# Side-chain mutations in an antibody Fv modelled against ribosomal RNA large subunit methyltransferase H

An arginine on a helix of the target is the most distinctive residue of this site. In the starting model, the antibody's second heavy-chain loop gathers around it with an aromatic ring, a small aliphatic group and a carboxylate. The target is ribosomal RNA large subunit methyltransferase H from Betaproteobacteria, and the binder is an Fv with a heavy chain (HC) and a light chain (LC). All structures and outcomes described here are model predictions, not experimental results.

Target sequence: MARLHVLAVSARLPDWAEAACADYARRMPRGYEVARIAIRNGKRLHAALPKGARLVALDERGKDFTTAQFSALLNIETAFVIGGPDGLDEGIKRQSALLLRVSSLTLPHALAQVVLMEQLYRAATLLTGHPYHRS

Starting Fv: VH: QVQLQESGPGLVKPSQTLSLTCSFSGFSLDDSLVAVGWIRQPSGKGLEWLAHIWHDDVKFYNPSLKSRLTISKDTSKNQVSLKITSVTAADTAVYFCARIEITIGAFDSWGQGTLVTVSS VL: DIQMTQSTSSLSASVGDRVTITCRASQSIQNLLNWYQQKPGKAVKLLIYWAAMLESGVPSRFSGSGSGTDYTLTISSLQQEDFATYFCQQVYSDSWTFGQGTKLEIK

Folding the sequences together gives this model.
Amino acid sequence: MARLHVLAVSARLPDWAEAACADYARRMPRGYEVARIAIRNGKRLHAALPKGARLVALDERGKDFTTAQFSALLNIETAFVIGGPDGLDEGIKRQSALLLRVSSLTLPHALAQVVLMEQLYRAATLLTGHPYHRS
Amino acid sequence: QVQLQESGPGLVKPSQTLSLTCSFSGFSLDDSLVAVGWIRQPSGKGLEWLAHIWHDDVKFYNPSLKSRLTISKDTSKNQVSLKITSVTAADTAVYFCARIEITIGAFDSWGQGTLVTVSS
Amino acid sequence: DIQMTQSTSSLSASVGDRVTITCRASQSIQNLLNWYQQKPGKAVKLLIYWAAMLESGVPSRFSGSGSGTDYTLTISSLQQEDFATYFCQQVYSDSWTFGQGTKLEIK
Repeated sequence: MARLHVLAVSARLPDWAEAACADYARRMPRGYEVARIAIRNGKRLHAALPKGARLVALDERGKDFTTAQFSALLNIETAFVIGGPDGLDEGIKRQSALLLRVSSLTLPHALAQVVLMEQLYRAATLLTGHPYHRS
Repeated sequence: QVQLQESGPGLVKPSQTLSLTCSFSGFSLDDSLVAVGWIRQPSGKGLEWLAHIWHDDVKFYNPSLKSRLTISKDTSKNQVSLKITSVTAADTAVYFCARIEITIGAFDSWGQGTLVTVSS
Repeated sequence: DIQMTQSTSSLSASVGDRVTITCRASQSIQNLLNWYQQKPGKAVKLLIYWAAMLESGVPSRFSGSGSGTDYTLTISSLQQEDFATYFCQQVYSDSWTFGQGTKLEIK
């Protein structure tokens, strides 16, 4: 039963990005399990949204968060939504509780997913006291 | 320096149409991250959301009042208008317009309000 | 629609007191809750969004908490300028609703 969801409108990820995302997902602390869902057709995104999850859309004009602020998002079931090259539908953005920016620089879709997964892992380890970054 | 200002008739007779205008500055409804909405407050009572409108003319209305409400915009004039048909004394209130900021989902800037009294 | 209830309509407190204002939703709203401050003769001011996120320029003595159906606004050390009416608002549904307000009076 996943507490966190990452829905990405995208073709299949390159092997390097898939490997990185899968590794972070596997390493997520207990209670912060992440389900990853790839949506090939952006029109199917609305139907794929987990019922009862708070929506957070990734958007280059979204809000910047510190790690502490980002970790606070993980207190309820949350679905993070990443649009394809053409961005997210306006209706999905309006339905979202928050628009999140992961970088002031433009990131390719695959790297943005890897960054989100790393940030989820970092935030969850902060909340559980896991010693991430000891090396 | 986001600013919004309401203007309205002050006094309206029952059964007439109440028309309100919100004039704003410091932002534009060309911006897809913002909307403008209307909220009212009867004397000594709470706040009631009425309607709001987005840059692409998508509109949301309070379901309990939807049949009497019409919201519209003029982006080039930085104005949003609200009409309420068939008014009664229950429509007597201070009327506010406010900006909605989508990244946080809140009314982040409000006008001062304008009083509208419905009286025979 | 989702009803927002502020059970206390008026509250009196002294400068320096810790004050808590509550807001209850008729169903879970997933922290999609805002707090506003209304002072006579002034524009309504956003204080808190997402139940607990402090708006820019709002004093740190204000904080928000809660989840599910039960939410609170806390003023850790009440100041003279905090005399106002406070409203919660849900933005979870397409029909946004406010609580009826809590008027805070300074003794």

Numbering is sequential along each chain and follows no antibody scheme. The arginine is target Arg94, which lies against HC Trp54 and Val58 and forms a salt bridge with HC Asp56. HC Asp31 and Leu33 meet target Arg61, CDR-H3 reaches target Lys63 and Leu99, and the light chain covers a largely apolar surface around target Phe65, Leu73 and Leu98. Each mutant is made from, and compared with, the best design so far, called the reference.

## LC N31G

With LC N31G, predicted affinity for the target stays about where it is. In CDR-L1, Asn31 rests against target Ile76, whereas glycine has no side chain and keeps no consistent contact. The asparagine therefore seems to contribute little in this background. The starting Fv remains the reference.

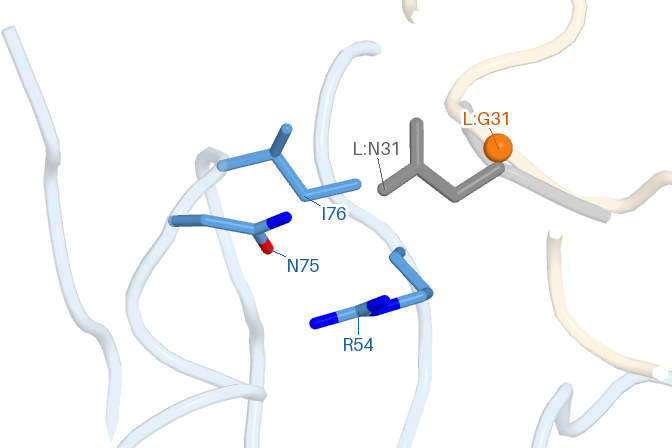
LC N31G, with the old residue in gray, the new one in orange, and target Arg54, Asn75 and Ile76 in blue. These views use one predicted model apiece and draw its polar contacts as dashes; only those that persist from model to model count as bonds in the text.

## HC V58W

In silico, HC V58W should lower affinity sharply. Val58, in CDR-H2, sits against target Arg94, but the tryptophan mutant cannot be placed reliably on the target, so its contacts are unknown. One plausible reading is that an indole is too large for the already crowded surroundings of the arginine. Valine stays.

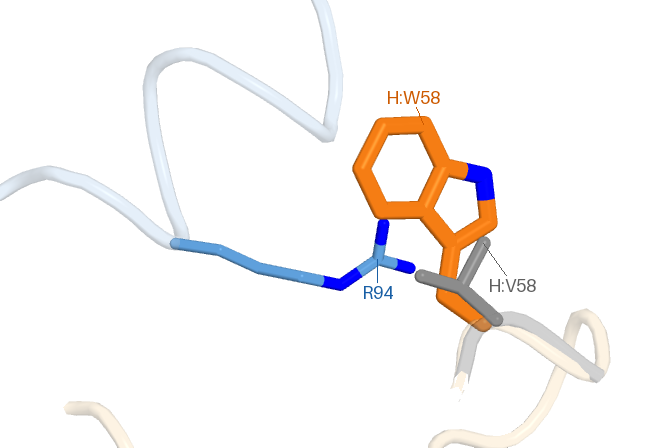
HC V58W beside target Arg94.

## LC L32F

The LC L32F mutant is predicted to be a far worse binder than the reference. Leu32 of CDR-L1 touches target Ala97, and with phenylalanine the model settles on no dependable arrangement of the complex. Both side chains are hydrophobic, which points tentatively to the size or rigid shape of the ring as the difficulty. The mutation is dropped.

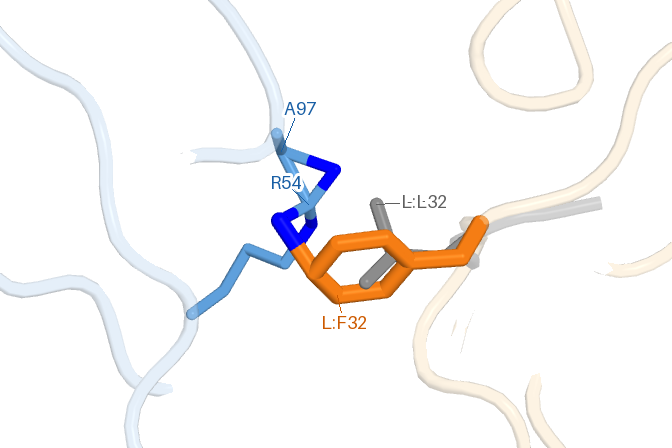
LC L32F with target Arg54 and Ala97.

## HC G105R

For HC G105R, the computed binding verdict is favorable. Gly105 of CDR-H3 has no lasting contact with the target. Arginine reaches across to lie on target Ala97 and hydrogen-bond to the backbone of target Arg94. Carbonyls near the end of a helix are often free to accept such a bond, and the long side chain probably also fills space that glycine leaves empty. This mutant becomes the reference.

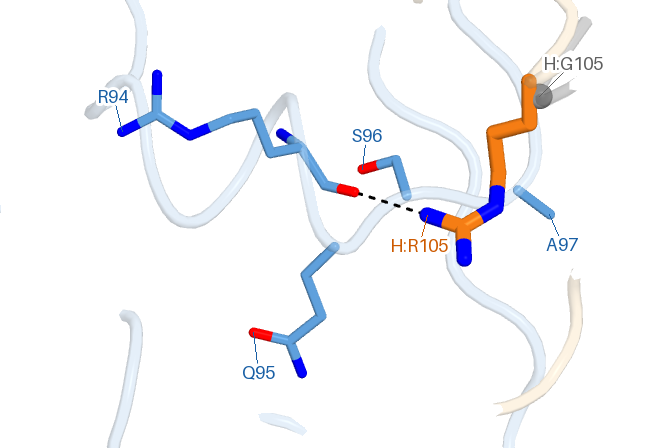
HC G105R with target Arg94, Gln95, Ser96 and Ala97.

## HC I102Y

Computed against the reference, HC I102Y is negative for binding. Ile102 of CDR-H3 lies along target Lys93 and Arg94. Tyrosine keeps these contacts, hydrogen-bonds to the backbone of both residues and reaches target Leu99. Elsewhere, HC Phe60 meets target Arg94 and LC Gln30 meets target Arg54, while HC Ile104 parts from target Lys63.

That loss may reflect a displaced loop, but the contacts do not clearly explain the decline. An interface can look richer and still fare worse, and isoleucine is retained.

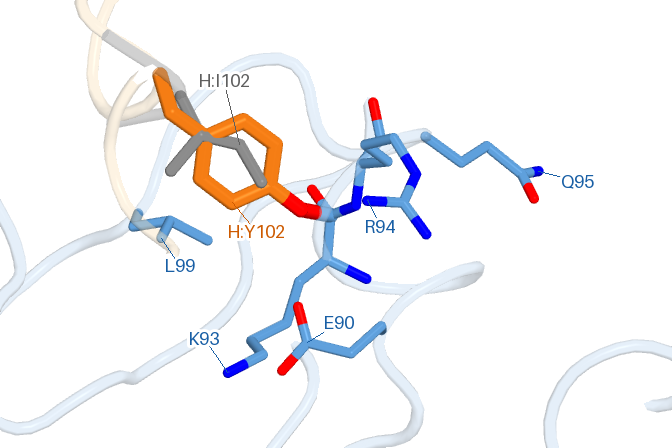
HC I102Y among target Glu90, Lys93, Arg94, Gln95 and Leu99.

## LC L32D

With LC L32D, affinity for the target is expected to increase. The CDR-L1 leucine's apolar contact with target Ala97 gives way to an aspartate that lies against target Arg54 and forms a salt bridge with it. In the same loop, LC Gln30 now touches that arginine and LC Asn31 hydrogen-bonds to target Asn75. There are apparent costs, since HC Arg105 loses its backbone hydrogen bond and comes close to the like charge of target Arg54.

Taken with the phenylalanine result, this suggests that a compact acid suits these basic surroundings better than hydrophobic bulk. The reference now carries HC G105R and LC L32D.

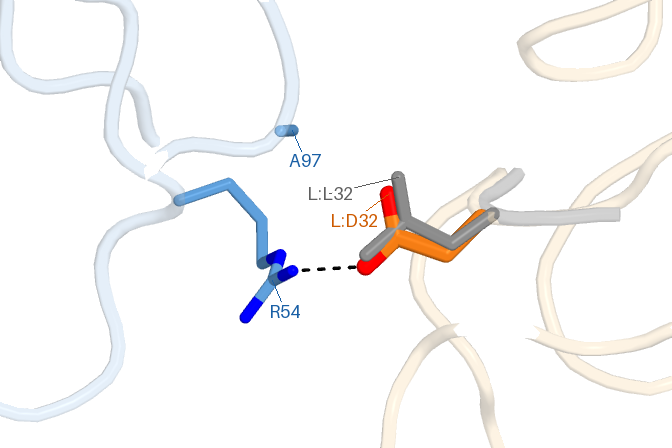
LC L32D with target Arg54 and Ala97.

## HC T103M

In silico, HC T103M should weaken binding greatly. Thr103 of CDR-H3 rests on target Leu99, and their backbones share a hydrogen bond. Methionine preserves both interactions and extends to target Gly62 and Lys63, while the bond between LC Asn31 and target Asn75 disappears. These changes hardly account for so large a fall. Possibly the β-branched threonine steadies the loop in a way that flexible methionine cannot. The reference is unchanged.

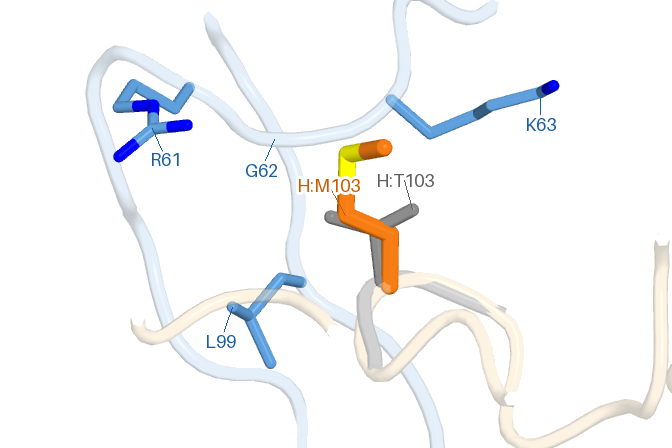
HC T103M with target Arg61, Gly62, Lys63 and Leu99.

## HC T103E

The HC T103E mutant is modelled as a far poorer binder than the reference. No trustworthy complex emerges to compare with threonine's hold on target Leu99, even though target Arg61 and Lys63 offer positive charge nearby. Glutamate and methionine differ in charge, but both are longer than threonine and lack its β-branch, so shape is the likelier common cause. Threonine is kept.

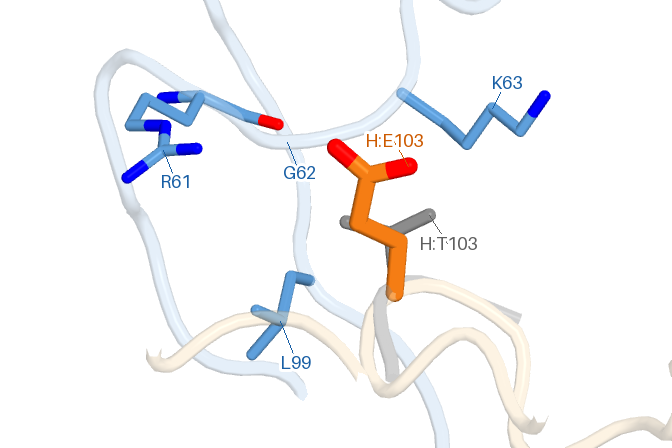
HC T103E with target Arg61, Gly62, Lys63 and Leu99.

## HC I102E

For HC I102E, the predicted effect on binding is unfavorable. Like isoleucine, glutamate touches target Lys93. It also reaches target Leu99, and exchanges the packing against target Arg94 for a hydrogen bond to its backbone. However, the new carboxylate lies close to target Glu90. Repulsion may contribute, although it cannot explain the tyrosine result, and a preference for a moderately sized aliphatic residue would fit both. Ile102 stays in the reference.

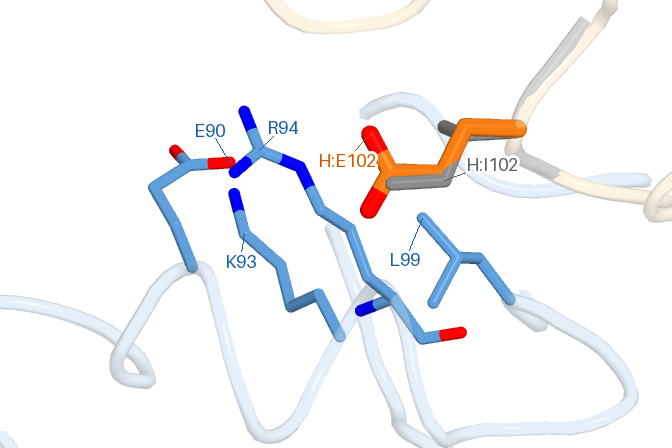
HC I102E among target Glu90, Lys93, Arg94 and Leu99.

## LC Y49H

Computed against the reference, LC Y49H is strongly negative for binding. Tyr49 is a framework residue, yet it presses on target Leu98. Histidine only grazes target Leu98 and Lys63, and LC Gln30 loses touch with target Arg54. The smaller, more polar ring probably covers this apolar surface poorly, and the mutation is not carried forward.

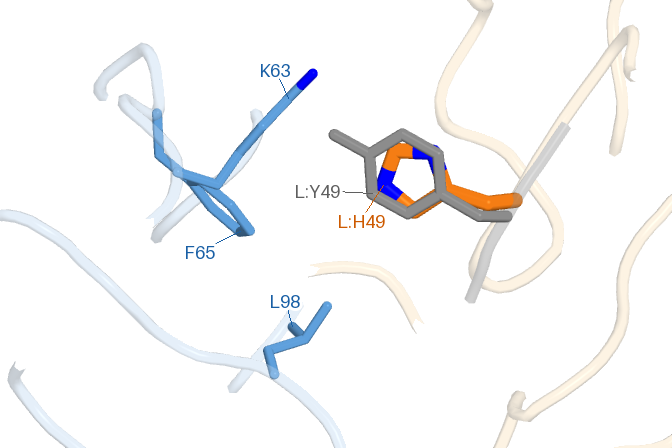
LC Y49H with target Lys63, Phe65 and Leu98.

## HC W54Y

With HC W54Y, affinity is predicted to rise. At this CDR-H2 position both rings lie against target Arg94, as aromatic faces often do with arginine. The other change is that HC Ile102 ceases to touch target Lys93 and Arg94, so the contacts give no evident reason for the gain. The smaller ring may simply fit more comfortably. HC W54Y joins the reference.

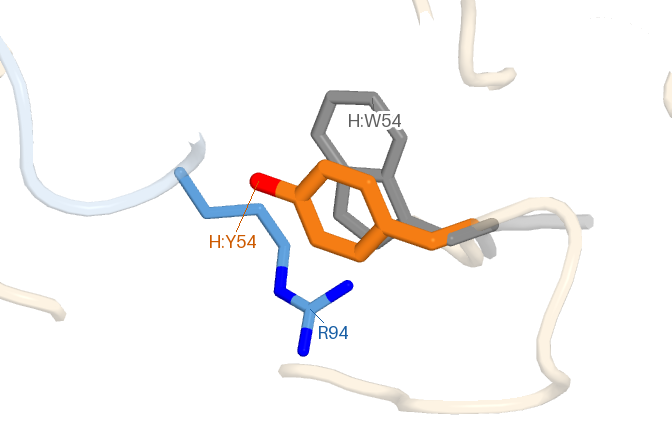
HC W54Y beside target Arg94.

## LC W50A

In silico, LC W50A should raise affinity for the target. Trp50 of CDR-L2 spreads over target Arg54, Ala72, Leu73, Ile76 and Leu98, and alanine retains only Leu98. Other light-chain residues take up part of the vacated surface, with LC Asn31 meeting target Ile76 and LC Met53 meeting target Leu73. The indole, for all its contacts, may have been holding these loops away from the target. This mutant becomes the reference.

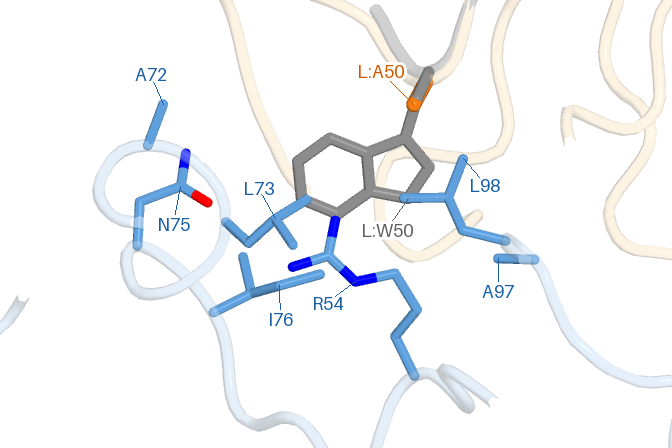
LC W50A with target Arg54, Ala72, Leu73, Asn75, Ile76, Ala97 and Leu98.

## HC R105W

The HC R105W mutant is expected to bind far less well than the reference. Arg105 of CDR-H3 still lies on target Ala97, whereas the tryptophan mutant has no well-defined position on the target. Because arginine outperforms both glycine and tryptophan, volume alone seems insufficient here. A flexible side chain with a polar tip may fit where a broad, rigid ring does not. Arginine is retained.

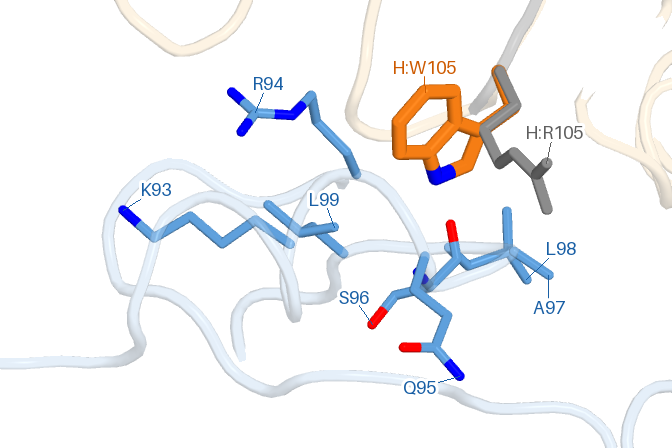
HC R105W, overlaid on the reference pose, with target residues Lys93 through Leu99.

## HC H55A

For HC H55A, the modelled binding verdict is roughly neutral. His55 of CDR-H2 touches target Glu90, and alanine has no persistent partner, so the histidine contact appears to be dispensable. With no clear gain, the reference keeps histidine.

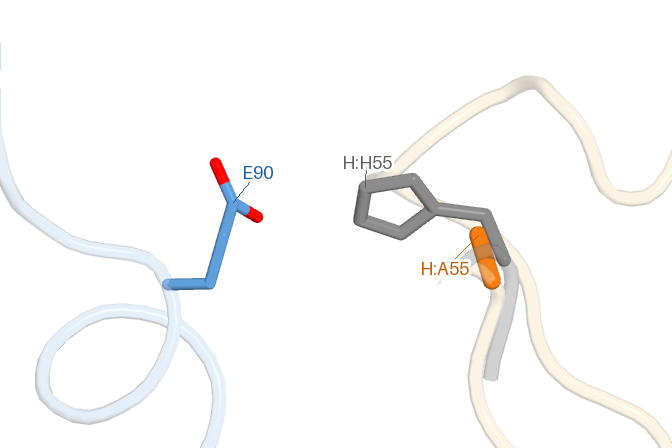
HC H55A beside target Glu90.

## HC W54Y/G105R with LC L32D/W50A

The best design of the series combines HC W54Y/G105R with LC L32D/W50A. It is predicted to bind far better than the starting Fv, and its interface is modelled with confidence.

Final Fv: VH: QVQLQESGPGLVKPSQTLSLTCSFSGFSLDDSLVAVGWIRQPSGKGLEWLAHIYHDDVKFYNPSLKSRLTISKDTSKNQVSLKITSVTAADTAVYFCARIEITIRAFDSWGQGTLVTVSS VL: DIQMTQSTSSLSASVGDRVTITCRASQSIQNDLNWYQQKPGKAVKLLIYAAAMLESGVPSRFSGSGSGTDYTLTISSLQQEDFATYFCQQVYSDSWTFGQGTKLEIK

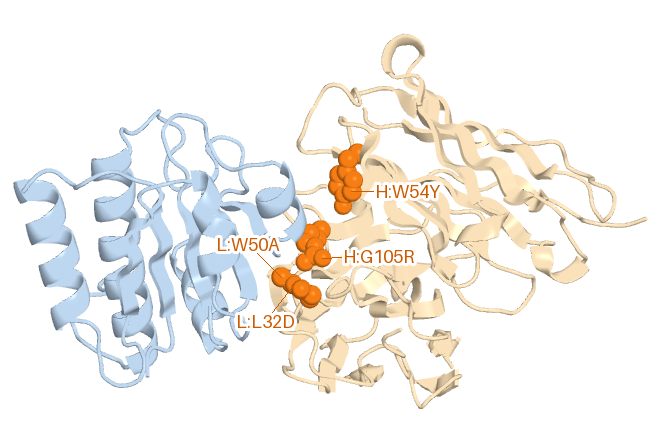
The whole final complex, with the target in pale blue, the binder in pale orange and the side chains that differ from the start as orange spheres.

In this model, the heavy chain holds target Arg94 with Tyr54, Asp56 and Val58, and target Arg61 with Asp31 and Leu33, in each case combining a salt bridge with packing. HC Thr103, Ile104 and Arg105 run along target Ala97 to Leu99, with a backbone hydrogen bond from the threonine. LC Tyr49, Ala50 and Met53 cover the apolar surface of target Phe65, Leu73 and Leu98, while LC Gln30 and Asn31 hydrogen-bond to target Gly52 and Asn75, respectively.

On the heavy chain, the predictions favor tyrosine over tryptophan at 54, compact β-branched residues at 58, 102 and 103, and arginine at 105. On the light chain, they favor aspartate at 32, tyrosine at 49 and a small residue at 50. Neither LC Asp32 nor HC Ile102 keeps a steady target contact in the final model, so the reasons for those preferences, including the aspartate's earlier salt bridge, remain uncertain. LC 31 and HC 55 tolerate truncation in the backgrounds tested.

The predictions disfavor bulky rings at HC 58, HC 105 and LC 32, longer side chains at HC 103, tyrosine or glutamate at HC 102, and histidine at LC 49. Overall, they favor side chains sized to the available space over those that merely touch more of the target.